A tyrosine stands on a helix near two acidic side chains and a tryptophan in the target, an antibiotic biosynthesis monooxygenase from Methylobacteriaceae (possibly a single domain of it). The binder is a nanobody, numbered sequentially along its chain. Every structure and binding outcome here is computed, not measured.

Target: MKSNTRKQVEAEIIRTMAEAQDAGLGDGIEAARRAFPGVPDVVLYECWTNLDTQRTEAWWQTIERTIDVEVIRSALQATGQTPT

Starting nanobody: QVKLQQSGGGLVQPGGSLRLSCAASESISNAKAVGWYRQAPGNQRELVATILKSGLIFYADSVKGRFTISRDNAKNTVYLQMNNLEPGDTAVYYCNLRRRPGGFPTEVYWGQGTQVTVSS

Mutations are always in the binder, and each design is built on and compared with the template, the best design so far.

The first design combines Thr50Val in CDR2 with Phe104Ile in CDR3. The starting nanobody has no reliable placement, so neither old residue has known contacts. The pair is predicted to improve binding and becomes the template. Val50 rests against target Tyr45, and Ile104 against target Trp59. Branched hydrocarbon side chains plausibly suit these aromatic faces, though their shares of the gain are unknown.

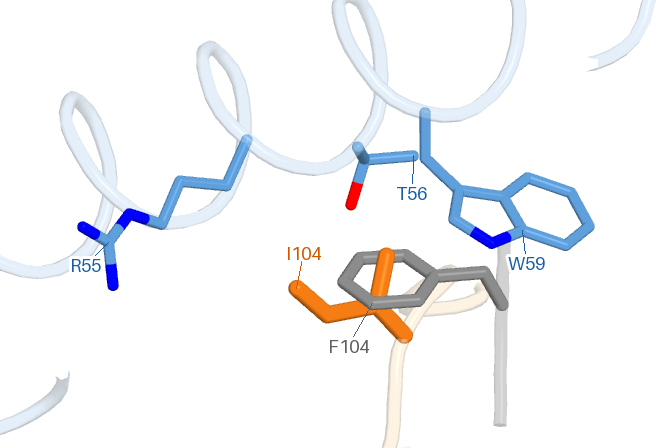
Phe104Ile near target Arg55, Thr56 and Trp59, with the old side chain gray, the new one orange and target residues blue. Here and below, any dashes link polar atoms that lie close in one sampled model; a bond that most other predictions lack is treated as absent in the text.

Next come Leu52Ile, Tyr59Asn and Arg98Lys. Leu52 contacts target Tyr45, and Tyr59 grazes Val42. Arg98, in CDR3, lies along target Trp48 and Thr49, forms a salt bridge with Asp52 and hydrogen-bonds to Thr53. The set underperforms the template in predicted binding, and the pose becomes uncertain. Keeping a positive charge at 98 is not enough to preserve this combination.

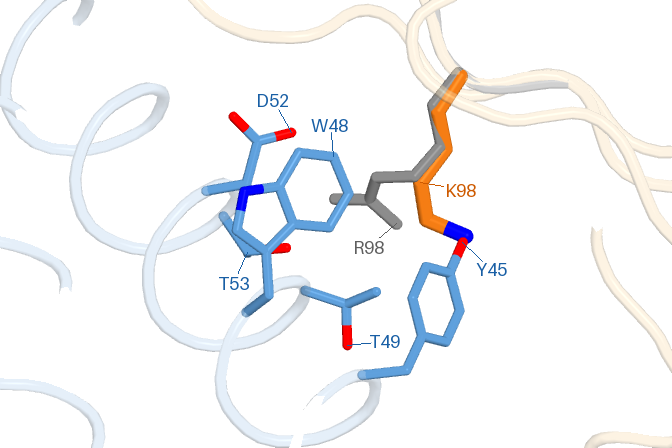
Arg98Lys laid onto the template's pose, near target Trp48, Thr49, Asp52 and Thr53.

Ala33Gly in CDR1 and Ile104Val shorten the side chains touching target Tyr45 and Trp59, respectively. If both are applied, predicted binding goes down. No dependable pose remains, perhaps because each removes carbon from an aromatic contact.

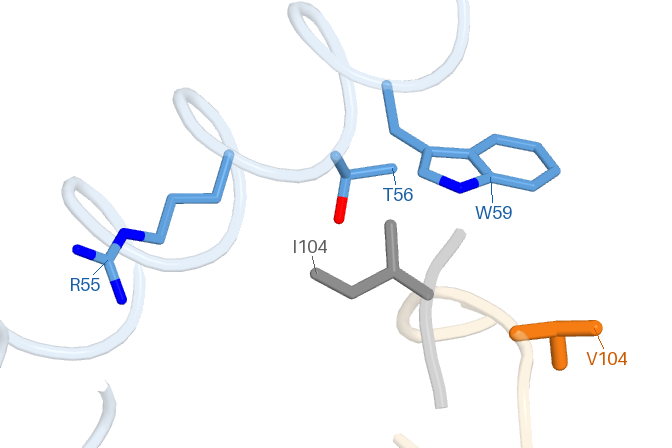
Ile104Val near target Arg55, Thr56 and Trp59.

Phe58Leu replaces a CDR2 ring touching target Ile29, Asp41 and Tyr45, while Arg98Leu removes the partner of Asp52 and Thr53. Together they have essentially no effect on predicted binding, and the template stays. Leu58 keeps Asp41 and Tyr45, Leu98 keeps only Trp48, and binder Thr106 loses its contacts with target Asp52 and Thr56. Compensation may come from binder Leu56 reaching Ile29 and framework Lys64 pairing with Asp41.

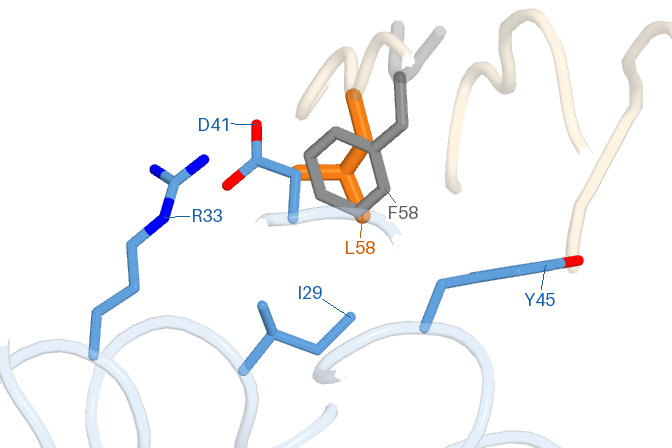
Phe58Leu near target Ile29, Arg33, Asp41 and Tyr45.

Arg98Gly removes the side chain spanning target Trp48 to Thr53, and Ile104Leu reshapes the one on Trp59. This design falls far below the template in predicted binding and cannot be placed reliably. Since leucine was tolerated at 98, lost packing and a floppier loop are likelier causes than lost charge, although Leu104 may contribute.

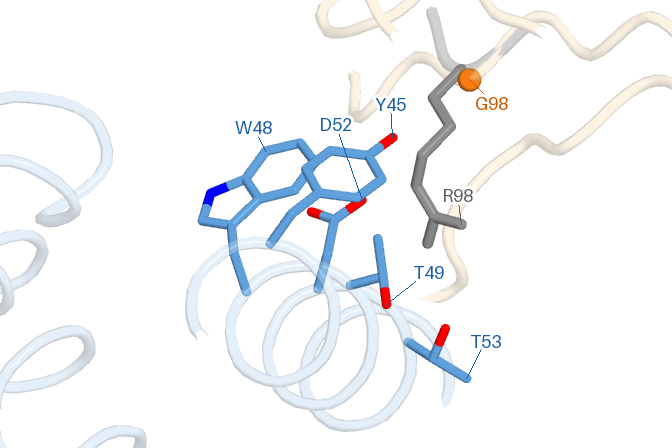
Arg98Gly laid onto the template's pose, near target Trp48, Thr49, Asp52 and Thr53.

Ala33Ser adds a hydroxyl beside target Tyr45, and Tyr59Trp enlarges a residue that just brushes Val42. With these applied, predicted binding drops sharply. The model finds no settled pose; polarity at 33 or bulk at 59 could be responsible.

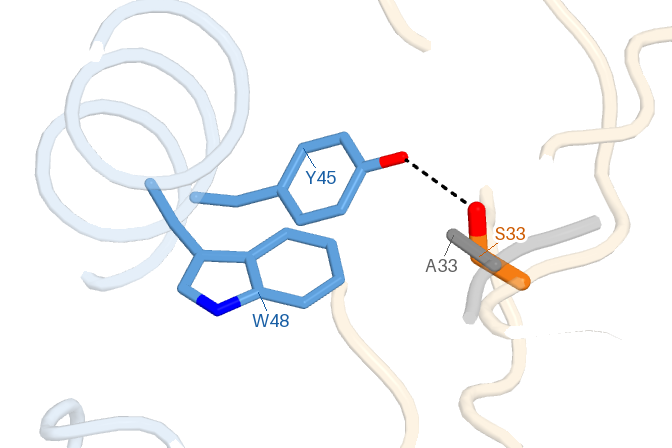
Ala33Ser near target Tyr45 and Trp48.

Leu52Met alone changes a CDR2 residue resting on target Tyr45. It is predicted to improve binding and is carried forward. Met52 touches target Asp27, Ile29, Tyr45 and Trp48, while binder Leu56 gains Ile29 and Pro105 loses Trp60. The longer, flexible chain probably fills space that leucine cannot reach, with sulfur well suited to aromatic neighbors.

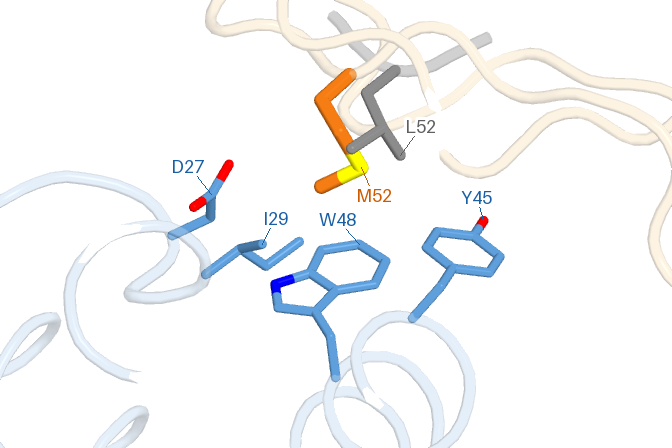
Leu52Met near target Asp27, Ile29, Tyr45 and Trp48.

Ile104Phe restores the original residue where isoleucine now contacts target Trp59 and Trp60. The reversion underperforms the template in predicted binding. Phe104 lies against target Arg55, Thr56 and Trp59 but loses Trp60. Although binder Pro105 picks up Trp60 and Arg100 pairs with Asp52, isoleucine's shape seems to fit the tryptophans better.

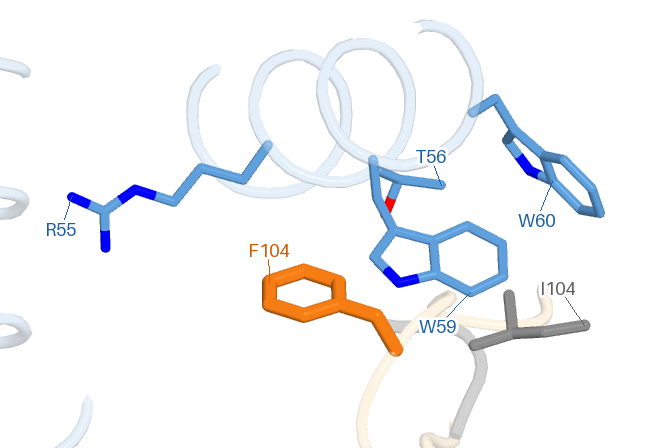
Ile104Phe near target Arg55, Thr56, Trp59 and Trp60.

Lys32Ser shortens a CDR1 residue that lies on target Trp48 and pairs with Asp52; Pro105Leu replaces a CDR3 residue against Thr56 and Trp59. If both are made, predicted binding falls steeply. Ser32 keeps Trp48 without the salt bridge, Leu105 trades Thr56 for Trp60, and binder Arg100 pairs with Asp52. Losing lysine's charge or proline's rigidity could explain the fall.

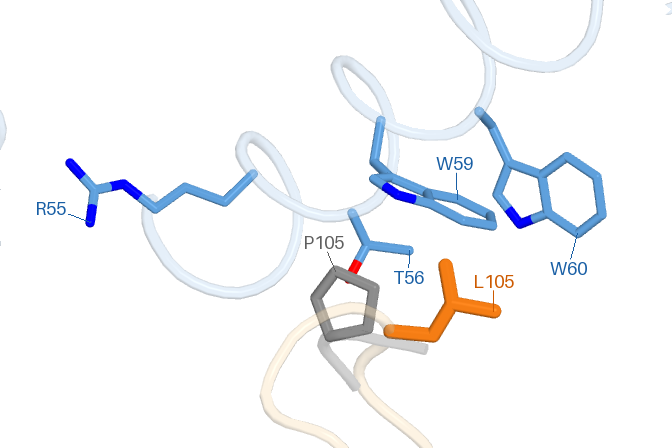
Pro105Leu near target Arg55, Thr56, Trp59 and Trp60.

The next design has Lys53Glu, Phe58Tyr and Thr106Ser. Lys53 has no steady partner, Phe58 touches target Ile29, Asp41 and Tyr45, and Thr106 hydrogen-bonds to Asp52 and, through backbone, Thr56. The trio is predicted to strengthen binding and becomes the template. Tyr58 hydrogen-bonds to target Glu30 and exchanges Tyr45 for Arg33. Ser106 keeps the hydrogen bonds, Glu53 stays free, binder Lys64 pairs with Asp41, and Leu56 leaves Ile29. The tyrosine hydroxyl is a plausible contributor, but is not tested alone.

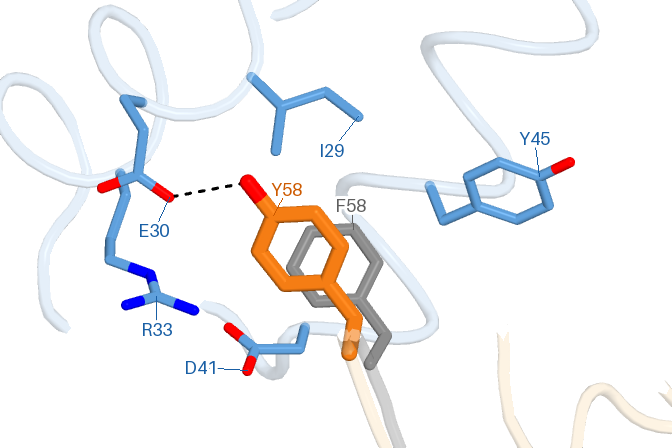
Phe58Tyr near target Ile29, Glu30, Arg33, Asp41 and Tyr45.

Val50Thr makes the residue on target Tyr45 polar again, and Pro105Ile replaces the ring against Thr56, Trp59 and Trp60. In predicted binding, the pair trails the template badly. Both positions keep their neighbors, Thr50 adds a hydrogen bond to Tyr45, and binder Arg100 pairs with Asp52. However, binder Lys32 and Lys64 lose their salt bridges, suggesting that a local change unsettles the wider interface.

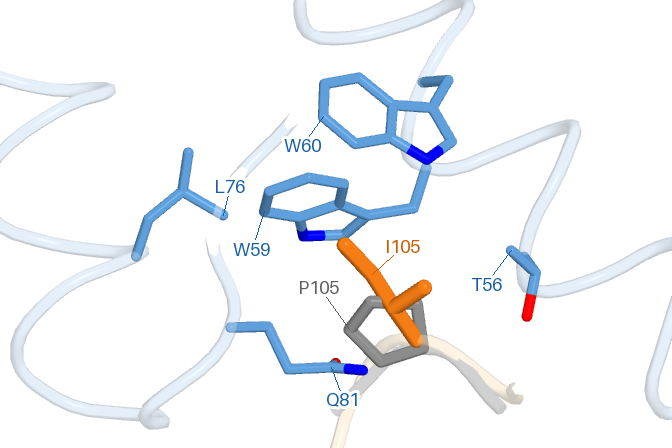
Pro105Ile near target Thr56, Trp59 and Trp60, with the old binder laid onto the new pose.

Tyr58Arg and Tyr59Val replace adjacent rings: one bonded to target Glu30 amid Ile29, Arg33 and Asp41, the other skimming Asp41 and Val42. When they are applied, predicted binding goes far down, and the placement is no longer trustworthy. Arginine might seem suited to the acids, but it gives up a broad ring and could be repelled by target Arg33; Val59 may also matter.

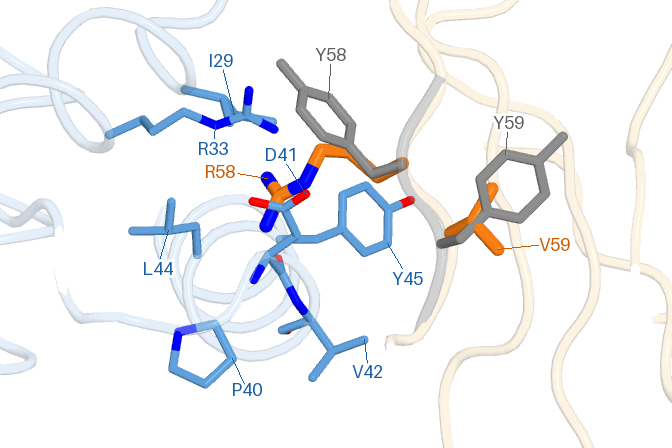
Tyr58Arg and Tyr59Val laid onto the template's pose, near target Ile29, Arg33, Asp41, Val42 and Tyr45.

Leu56Thr shrinks a CDR2 residue lying against target Glu30, and Glu107Val changes a CDR3 residue with no lasting contact. They improve predicted binding, and both join the template. Binder Thr56 only grazes Glu30 and Val107 has no steady partner, so contacts do not explain the gain. Removing a negative charge may help near this acidic surface.

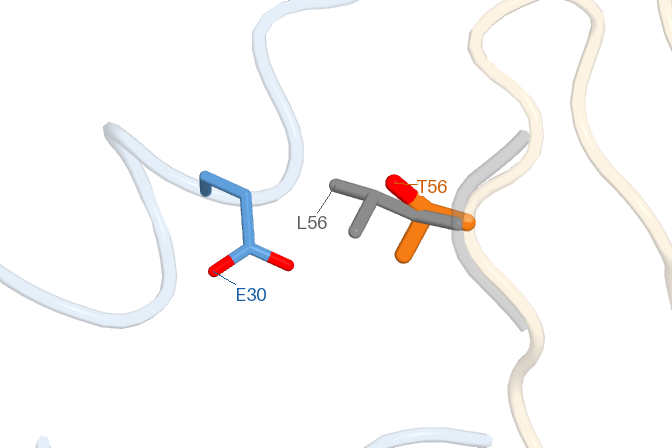
Leu56Thr near target Glu30.

Tyr59Phe and Gly103Tyr alter marginal contacts, the former with target Asp41 and Val42, the latter with Trp59. The design underperforms the template in predicted binding. Phe59 keeps its light contacts, while Tyr103 merely brushes target Trp60, Leu76 and Gln81. The added ring finds little to hold and may restrict the shape of CDR3.

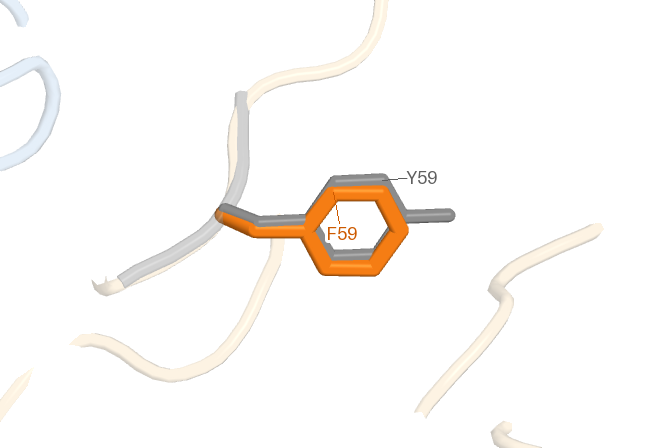
Tyr59Phe with the old binder laid onto the new pose, and no target residue close enough to be drawn.

Gly103Tyr, at the edge of target Trp59, is then paired with Ala33Gly, which deletes a methyl against Tyr45 and Trp48. With this pair in place, predicted binding goes down. Gly33 hardly reaches Tyr45 and Tyr103 only skims Trp59, so packing appears to be lost without replacement.

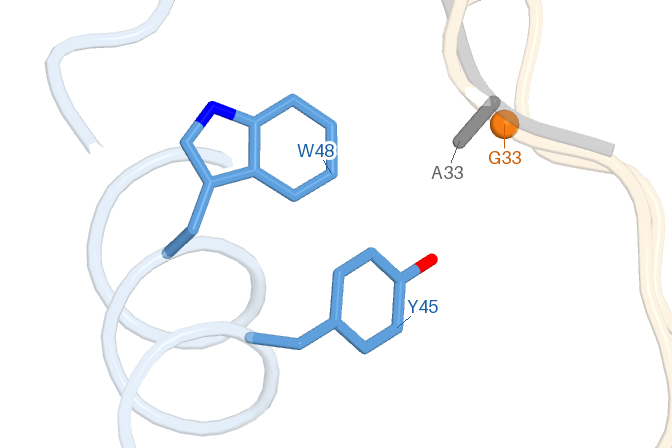
Ala33Gly near target Tyr45 and Trp48.

Another design joins Ala33Gly, Thr56Asp and Tyr59Phe. Ala33 sits against target Tyr45 and Trp48, binder Thr56 is just within reach of Glu30, and Tyr59 brushes Asp41 and Val42. The combination is expected to weaken binding. Gly33 has no steady contact, Asp56 brings like charge near Glu30, and Phe59 changes little. Target Trp60 passes from binder Ile104 to Pro105. Lost packing and repulsion are both plausible costs.

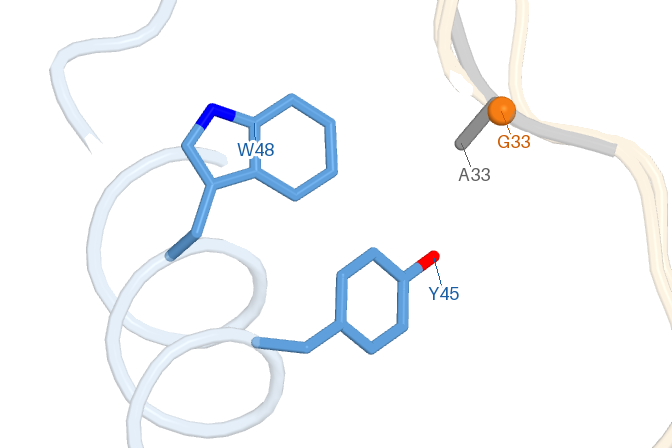
Ala33Gly beside target Tyr45 and Trp48.

Lys32Ile, Tyr58Asp and Ile104Thr change, respectively, the partner of target Trp48 and Asp52, the ring touching Ile29, Glu30 and Asp41, and the contact with Trp59 and Trp60. The set stands far below the template in predicted binding. Ile32 keeps only Trp48, Asp58 meets like-charged Asp41, and Thr104 keeps only Trp59. Binder Ala33 also loses Trp48, and Met52 loses Asp27. New contacts from binder Arg100, Pro105 and Ser106 apparently cannot offset the charge mismatch and thinner packing.

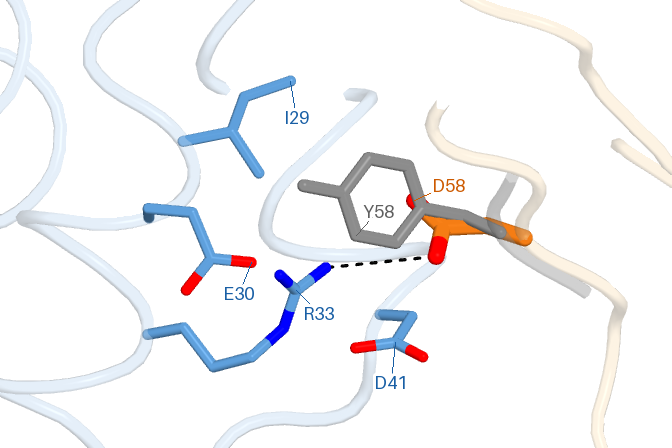
Tyr58Asp near target Ile29, Glu30, Arg33 and Asp41.

The best design overall carries Thr50Val, Leu52Met, Lys53Glu, Leu56Thr, Phe58Tyr, Phe104Ile, Thr106Ser and Glu107Val. It is predicted to bind far better than the start, and its interface is modelled with confidence.

Final nanobody: QVKLQQSGGGLVQPGGSLRLSCAASESISNAKAVGWYRQAPGNQRELVAVIMESGTIYYADSVKGRFTISRDNAKNTVYLQMNNLEPGDTAVYYCNLRRRPGGIPSVVYWGQGTQVTVSS

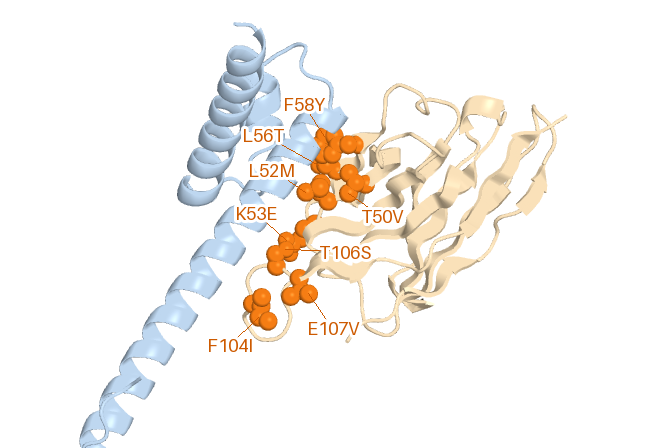
The final complex, with the target pale blue, the binder pale orange and side chains that differ from the start as orange spheres.

The predictions favor nonpolar cover around target Tyr45 and Trp48, supplied by binder Ala33, framework Leu47, Val50 and Met52. At target Trp59 they favor Ile104 beside a rigid Pro105, with the isoleucine also reaching Trp60. Methionine over leucine at 52 and isoleucine over phenylalanine at 104 are the only preferences tested singly.

The target's acids are best met in the models by positive charges and hydroxyls: binder Lys32, Arg98 and Ser106 at Asp52, Lys64 at Asp41, and Tyr58 at Glu30. Position 98 seems to need a substantial side chain more than a charge. With the caution that these changes came in combinations, the predictions disfavor aspartate at 56 or 58, glycine or serine at 33, glycine at 98, tyrosine at 103, and replacing Lys32, Tyr59 or Pro105. An extra contact is no guarantee, since the salt bridge from binder Arg100 to target Asp52 is gained only in designs predicted to bind worse.